Side-chain changes in a minibinder against a UpxY family antiterminator

The target is a UpxY family transcription antiterminator from Bacteroidales, and the sequence used may be a single domain of it. The site under study spans helices, strands and loops, and mixes charged, polar and hydrophobic side chains.

Target sequence: MAVSEGEKQICWYVMRDLKRANAKLPAYKQLSNENFEVFTPMKEQLSVRGGKRIREDVPFIRDLFFVHGTREAIDPFVEKYSTIQYRFQKGGGYKNPMTVADRDMERFIHAVSVSKNPKYYLPGELTPSMCGRHIRIVGGPLDGYEGKLLTVRGSKTKRLLVELPEFFSVGVEVNPEYIRLL

Starting minibinder sequence: QEETPRQRRLRAMIARIRRMIRALYRILYNMGSSGDDARRERIRRMISALFRILYRLQRELEQ

Computed backbone of the complex, before any changes:
């Protein structure tokens, strides 16, 4: 039987991991080990194990990750593992998995990858007073990026706010010499 | 919708770059709780470089 056209479309799908905290094999690792293209924003966390201090990378949002692929490839895993699920669009009628446009996701991943000290923000954590002028970056690894200049109390570091719409944002350090006011 | 030889080559290059990015993220995710900071940073720099190449190839394909 022919597979429907929607199941062969390659997208960035928004996923949920229903495993408990500290699971040995969280979904982002599980699917990455199955050769899926997987992304989740990571933060450094200090913990104590056996009396020894350990620095570990953990997801910024524990139960959220993104997978680039087709429904045909991903659905078997969602069906097999009850802890791996799609996030669905609110009010979509049928089960419509939430997706992120390739350009938006890949621009976000790139910005994270070049940042030494990315700072992530949930939508509710950004106040109007934190968001300054709209800027464009001219030069460097973020050449061509546009966004708001992030103002953080007590910080002299200039950061560009790069958004992943409806999910979160990242403040990435930028060289003041590359900033152009729009 | 007939693909030109140039378009075919660009798509093949794009696919290769995406496989390399996927492999690097797999390594990054499996480095564990006490990874080598210098190695982790090198991997992030490799990912960034590959994304810049990917963007250029995607733009060329759109022409």
């Amino acid at each position: 039987m022919a597979v429907s056209e929607g199941e062969k479309q390659i997208c960035w799908y928004v996923m949920r991991d229903l495993k408990r905290a500290n699971a040995k094999l969280p979904a982002y690792k599980q699917l990455s080990n199955e050769n899926f293209e997987v992304f989740t924003p990571m933060k450094e966390q200090l913990s104590v194990r056996g009396g020894k201090r350990i620095r570990e990378d953990v997801p910024f949002i524990r139960d959220l990750f993104f997978v680039h692929g087709t429904r045909e490839a991903i659905d078997p895993f969602v069906e097999k593992y009850s802890t791996i699920q799609y996030r669905f669009q609110k009010g979509g009628g049928y089960k419509n998995p939430m997706t992120v446009a390739d350009r938006d996701m890949e621009r976000f991943i790139h910005a994270v990858s070049v940042s030494k000290n990315p700072k992530y923000y949930l939508p509710g954590e950004l106040t109007p007073s934190m968001c300054g002028r709209h800027i464009r970056i001219v030069g460097g690894p973020l050449d061509g990026y546009e966004g708001k200049l992030l103002t953080v109390r007590g910080s002299k570091t200039k950061r560009l706010l790069v958004e992943l719409p409806e999910f979160f944002s990242v403040g990435v350090e930028v060289n003041p010499e590359y900033i152009r006011l729009l | 919708q007939e693909e030109t030889p140039r378009q075919r080559r660009l798509r093949a290059m794009i696919a290769r770059i995406r496989r390399m990015i996927r492999a690097l993220y797999r390594i990054l995710y499996n480095m564990g709780s006490s990874g080598d900071d210098a190695r982790r940073e090198r991997i992030r720099r490799m990912i960034s470089a590959l994304f810049r190449i990917l963007y250029r190839l995607q733009r060329e394909l759109e022409q």

All structures and outcomes here are computed predictions, and none has been tested experimentally. The starting binder has 63 residues and two helices, and the model cannot place it on the target with confidence. It is the first lead, and each design is made from the current lead and compared with it. Changes always refer to binder residues.

Arg26→Trp, in the first helix, is predicted to be deleterious. Neither this design nor the starting one has a reliable position on the target, so no contact can explain the cost of exchanging a flexible, charged side chain for a large aromatic one. The starting design remains the lead.

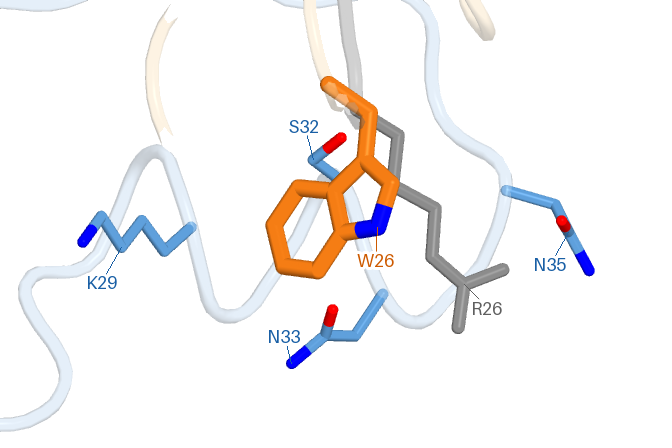
Arg26→Trp, with the old side chain in gray, the new one in orange, and target Lys29, Ser32, Asn33 and Asn35 in blue. Throughout, dashed lines are the polar contacts of just the one model drawn; some don't hold up in repeat predictions, and the text doesn't count them.

With Arg44→Lys, in the second helix, predicted affinity rises. The binder now takes a defined position, in which Lys44 lightly contacts target Asp57 and Ser113. Lysine keeps the positive charge in a smaller end group, which may fit better beside the aspartate, although such faint contacts hardly explain the gain. This design becomes the current lead.

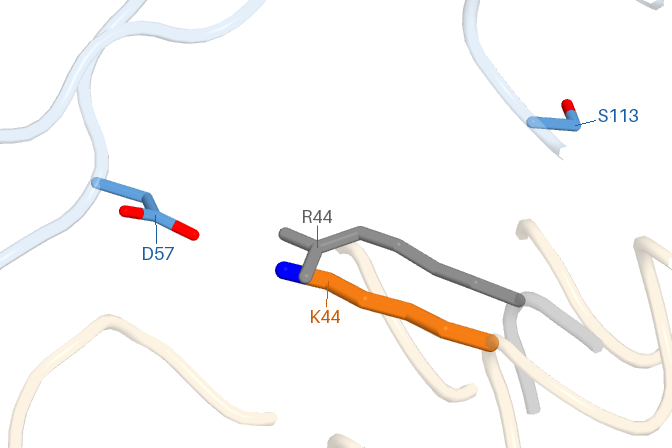
Arg44→Lys with target Asp57 and Ser113.

Arg40→Ile, one turn earlier in the same helix, makes the design less likely to bind, by the model. Arg40 only grazes target Asp57, yet with isoleucine the binder's placement becomes uncertain. A positive charge near that aspartate may help even without close contact, and Arg40 is retained.

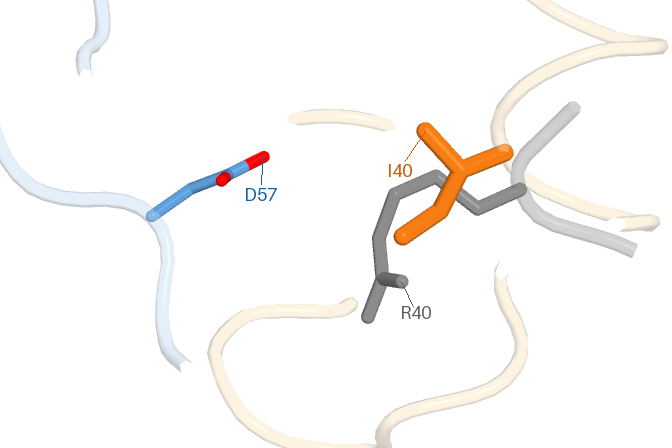
Arg40→Ile with target Asp57.

The predicted effect of Tyr25→Arg + Glu62→Lys is strongly negative. In the current lead, Tyr25 of the first helix rests against target Ile109 and hydrogen-bonds to target Ser113, while Glu62, at the end of the second helix, brushes target Arg103. The variant has no dependable placement. Losing the ring and setting a lysine near an arginine are both plausible causes, and this design cannot separate them.

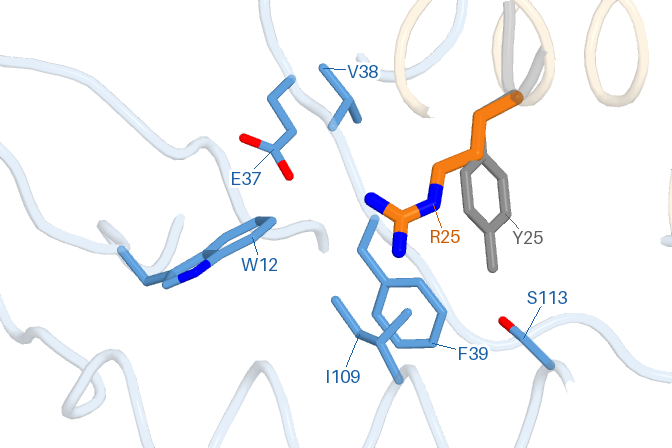
Tyr25→Arg, laid onto the earlier design's pose, with target residues including Glu37, Ile109 and Ser113.

Predicted affinity falls sharply with Arg18→Glu. From the first helix, Arg18 forms salt bridges with target Glu37 and Glu106 and a hydrogen bond with target His68. Glutamate would put a negative charge between two acidic side chains, and that repulsion probably explains why the model no longer finds a clear binding mode.

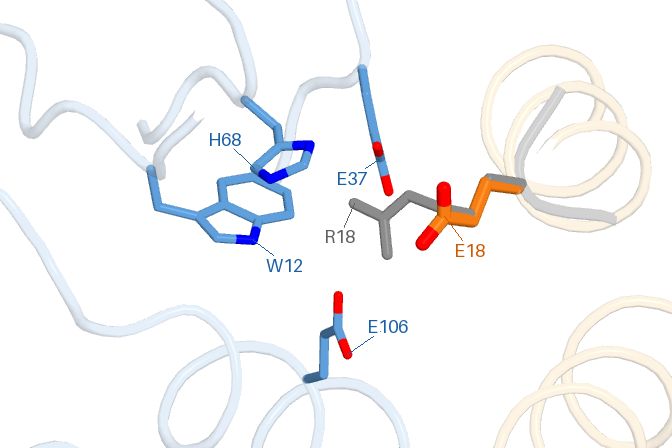
Arg18→Glu, laid onto the earlier design's pose, with target Trp12, Glu37, His68 and Glu106.

Phe51→Tyr + Gln58→Arg, both in the second helix, improves the modelled interface. Phe51 lies against target Ile109, His110 and Ser113, and tyrosine keeps the Ile109 and His110 contacts. Gln58 scarcely reaches target Glu106, whereas the longer, positive arginine forms a salt bridge with it. The new charge pair is an attractive explanation, but neither change is tested alone. Both are carried forward.

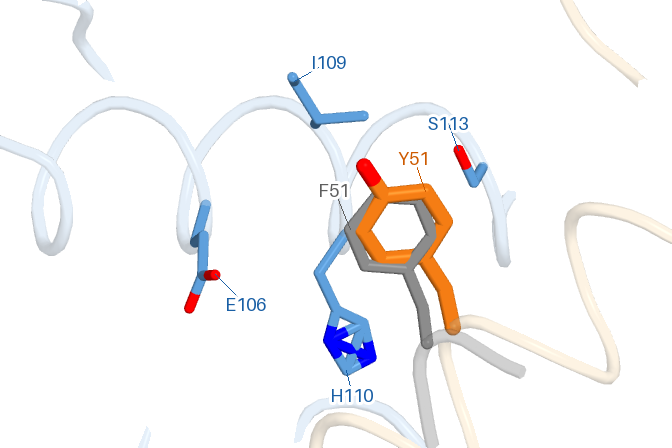
Phe51→Tyr with target Glu106, Ile109, His110 and Ser113.

Arg26→Ile lowers predicted affinity. Arg26 sits against target Ser32 and Asn33 and hydrogen-bonds to target Asn33 and Asn35, while isoleucine keeps only the Ser32 contact. Elsewhere, binder Tyr29 leaves target Met42, and binder Arg40 loses a salt bridge with target Asp57. As with tryptophan earlier, a bulky hydrophobic residue seems ill suited to this polar patch, and the change is dropped.

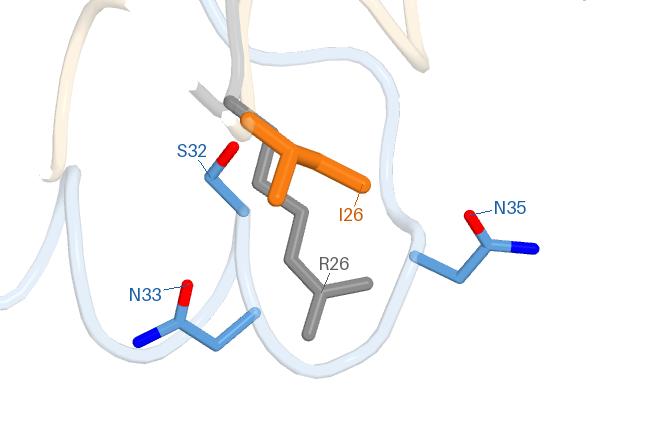
Arg26→Ile with target Ser32, Asn33 and Asn35.

Tyr29→Phe, in the first helix, is predicted to be strongly beneficial. The tyrosine contacts target Tyr28, Val38, Thr40 and Met42 and hydrogen-bonds to the backbone of target Val38 and Thr40. Without its hydroxyl, the ring lies instead on the target helix, against Tyr28, Lys29 and Ser32. Binder Arg52 gains a hydrogen bond to the backbone of target Ser113, while binder Arg26 loses contact with target Ser32 and a hydrogen bond to target Asn33, and the salt bridge from binder Arg40 to target Asp57 opens. The hydroxyl may have held the binder in a less favorable seating, so a hydrogen bond is not always worth keeping. This design becomes the current lead.

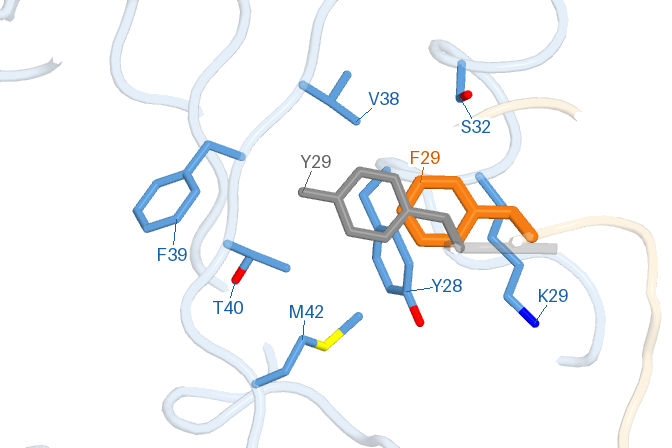
Tyr29→Phe with target residues including Tyr28, Lys29, Ser32, Val38, Thr40 and Met42.

With Arg40→Lys + Tyr55→Ile, the modelled interface deteriorates. Arg40 has no stable partner in the current lead, and Lys40 forms a salt bridge with target Asp57, but binder Lys44 loses its own bridge to that residue. Further along the second helix, Tyr55 covers target Arg107, His110 and Tyr145, whereas isoleucine meets target Glu106 and His110. Other packing contacts shift, and binder Arg52 loses its bond to the target backbone. The new salt bridge appears merely to replace an existing one.

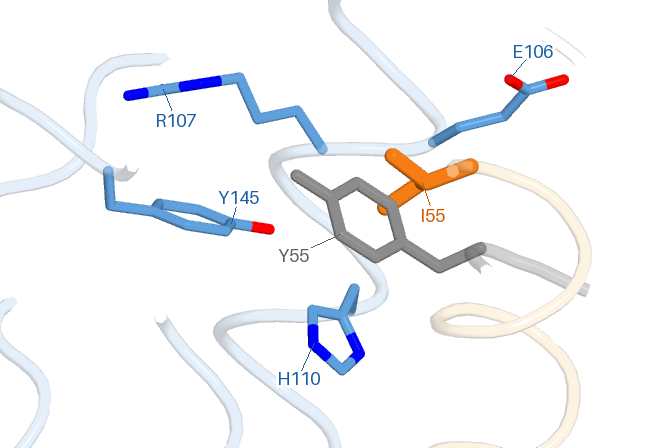
Tyr55→Ile, from the paired change, with target Glu106, Arg107, His110 and Tyr145.

Tyr55→Ile alone has a negative predicted effect. Isoleucine again gives up target Arg107 and Tyr145 for Glu106. Binder Phe29 loses target Lys29, and binder Arg52 loses both target Val114 and the backbone bond to target Ser113. This change is therefore unfavorable without Lys40, probably because a short, branched side chain cannot span the surface that the ring covers. Tyr55 stays.

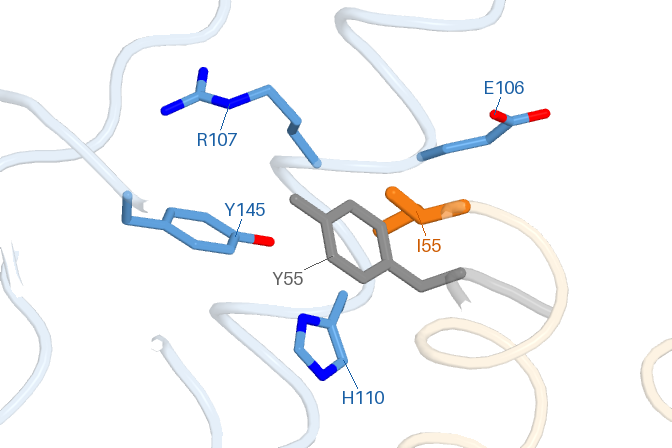
Tyr55→Ile with target Glu106, Arg107, His110 and Tyr145.

Arg22→Thr, in the first helix, leaves the design far less likely to bind, by the model. Both side chains lie along the target loop at Asn35, Phe36 and Glu37, but only arginine hydrogen-bonds to the Asn35 backbone. Binder Arg26 picks up a bond to target Asn35, while binder Arg52 loses its bond to target Ser113. Touching this loop appears insufficient without the reach and hydrogen bonding of arginine.

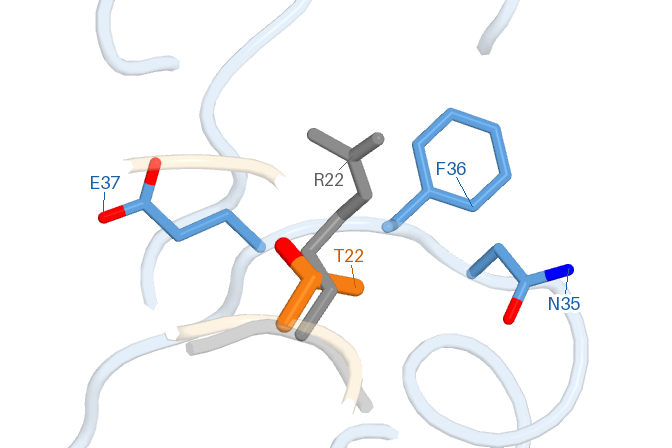
Arg22→Thr with target Asn35, Phe36 and Glu37.

Ile21→Arg causes a large fall in predicted affinity. Ile21, in the first helix, makes only marginal contact with target Glu37, and although arginine could in principle pair with that acid, the variant cannot be placed reliably. The contacts do not explain this. Isoleucine may support the binder's own fold, or arginine may crowd the nearby binder Arg18.

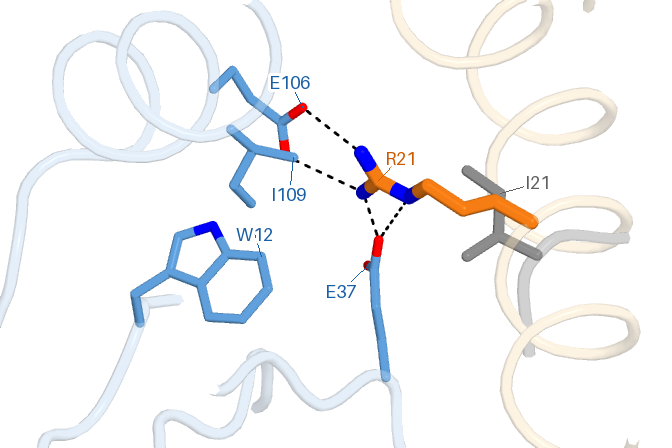
Ile21→Arg with target Trp12, Glu37, Glu106 and Ile109.

Arg18→His is predicted to be strongly deleterious. Histidine still contacts target His68 and hydrogen-bonds to target Glu37, but the salt bridges to target Glu37 and Glu106 are gone. Among other shifts, binder Ser48 gains a bond to target Ser113 as binder Arg52 loses one, and binder Tyr55 leaves target His110. Histidine is shorter and mostly uncharged, so this result and that for glutamate both suggest a need for a long, positive side chain.

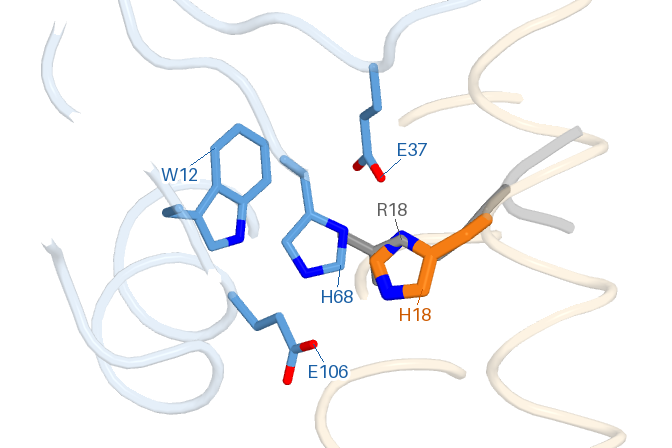
Arg18→His with target Trp12, Glu37, His68 and Glu106.

With Tyr55→Val, the modelled interface deteriorates markedly. Like isoleucine, valine contacts target Glu106 and His110 and misses target Arg107 and Tyr145. Binder Arg52 again loses its backbone bond, and new contacts from binder Ser48 and Tyr51 do not compensate. The order of tyrosine, then isoleucine, then valine suggests that the penalty grows as the side chain shrinks.

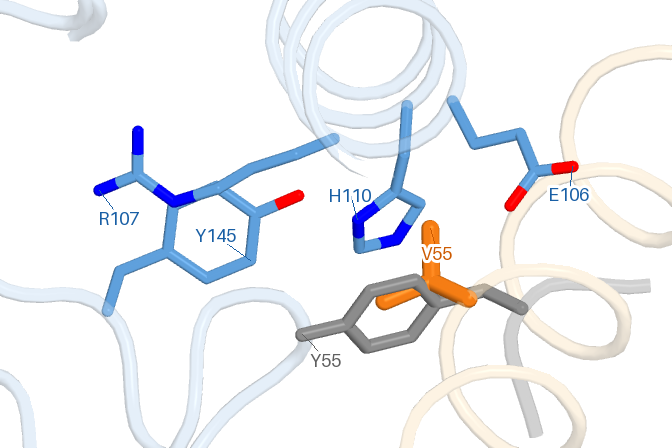
Tyr55→Val with target Glu106, Arg107, His110 and Tyr145.

Tyr51→Trp + Tyr55→His has a large negative predicted effect, and the binder adopts a different pose. In the current lead, Tyr51 hydrogen-bonds to target Glu37 and rests on target Ile109. Tryptophan lies instead against target Glu106 and His110, while His55 keeps no consistent contact. Extra bulk at one position or lost coverage at the other could move the binder, and neither can be singled out.

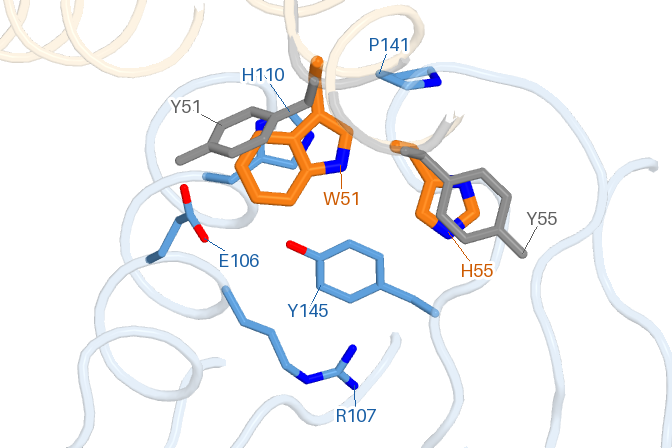
Tyr51→Trp + Tyr55→His, with the old binder laid onto the new pose, and target Glu106, Arg107, His110, Pro141 and Tyr145.

Ser33→Thr, in the loop between the binder's helices, is predicted to be neutral. Serine skims target Ile54, and threonine skims both target Ile54 and Arg49. An added methyl group seems to matter little at the rim of the interface, and the current lead is unchanged.

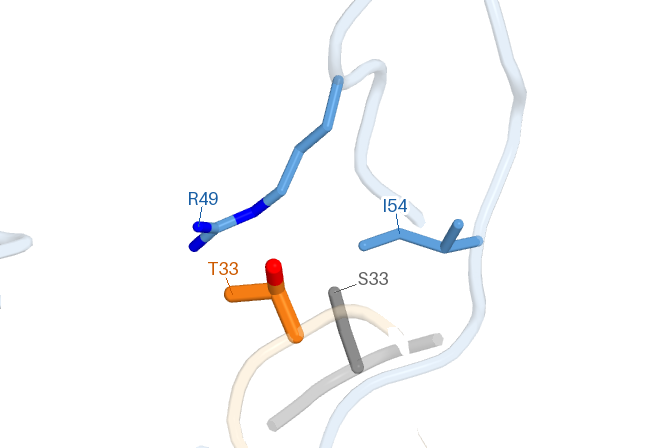
Ser33→Thr with target Arg49 and Ile54.

Arg26→Ser leaves predicted affinity about the same. Arg26 now lies against target Asn33 and bonds to its backbone, whereas serine makes only faint contact with target Ser32 and Asn33. Arginine thus appears dispensable here. The penalties for tryptophan and isoleucine may reflect their hydrophobic bulk, although they arose in earlier leads. The serine is not adopted.

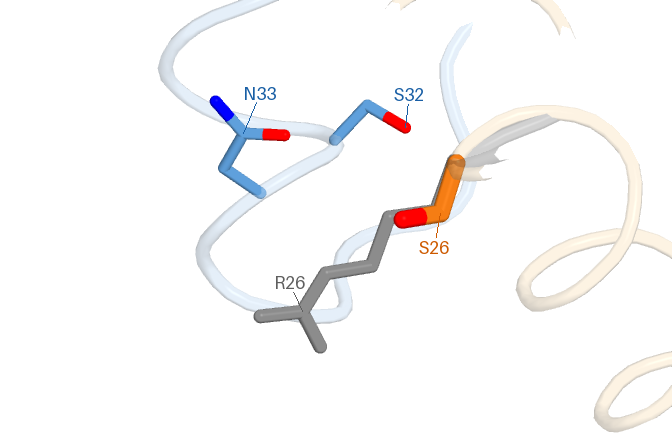
Arg26→Ser with target Ser32 and Asn33.

Phe29→Ser makes binding much less likely, by the model. Serine keeps contact with target Lys29 and adds a hydrogen bond to target Asn33, but gives up the ring's packing against target Tyr28 and Ser32. Taken with the tyrosine result, this suggests that the patch rewards a nonpolar ring more than added hydrogen bonds.

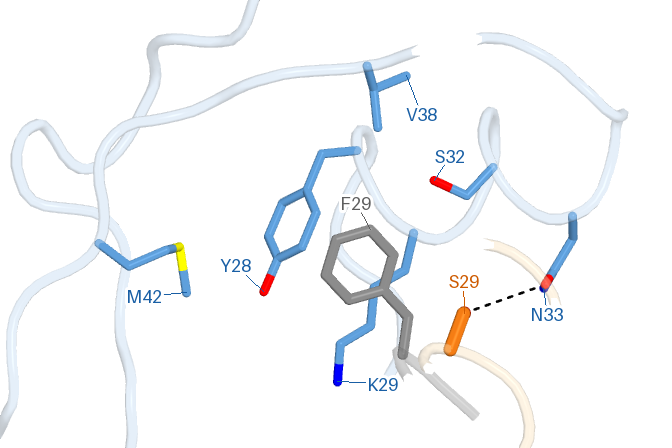
Phe29→Ser with target residues including Tyr28, Lys29, Ser32 and Asn33.

The best design overall carries Tyr29→Phe + Arg44→Lys + Phe51→Tyr + Gln58→Arg. Its predicted affinity is far above that of the starting design, and its interface is modelled with confidence.

Final minibinder sequence: QEETPRQRRLRAMIARIRRMIRALYRILFNMGSSGDDARRERIKRMISALYRILYRLRRELEQ

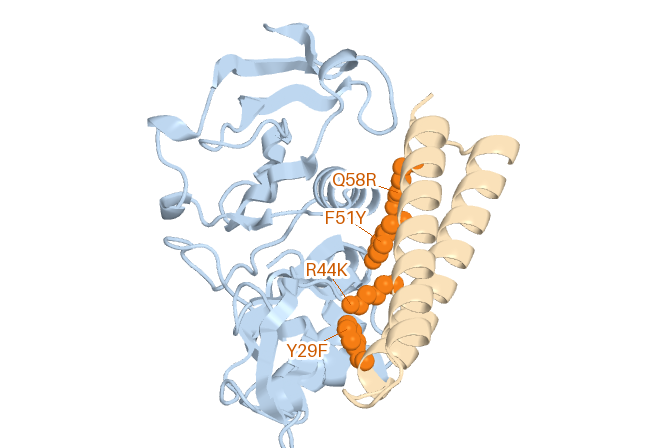
The final complex, with the target in pale blue, the binder in pale orange and the side chains that differ from the start as orange spheres.

On the binder's first helix, the predictions favor arginine at position 18, bridging target Glu37 and Glu106, and arginine at 22, reaching the backbone of target Asn35. Position 29 does best with phenylalanine against target Tyr28, Lys29 and Ser32. On the second helix, they favor lysine at 44 beside target Asp57 and tyrosine at 55 across target Arg107, His110 and Tyr145. Tyr51 and Arg58 are supported as a pair, the former meeting target Glu37 and Ile109 and the latter target Asp102 and Glu106. Binder Arg52 bonds to the backbone of target Ser113, and binder Glu62 pairs with target Arg103, though neither is tested alone.

The predictions argue against removing the positive charge at binder position 18, shortening the side chain at 22, replacing the rings at 29 and 55 with smaller side chains, and placing arginine at 21, bulky hydrophobic residues at 26 or isoleucine at 40. They also disfavor making positions 25 and 62 basic together, and pairing tryptophan at 51 with histidine at 55. Small polar residues are tolerated at 26 and 33. Overall, the modelled target prefers long, positive side chains opposite its acidic residues and well-fitted aromatic rings against its helices.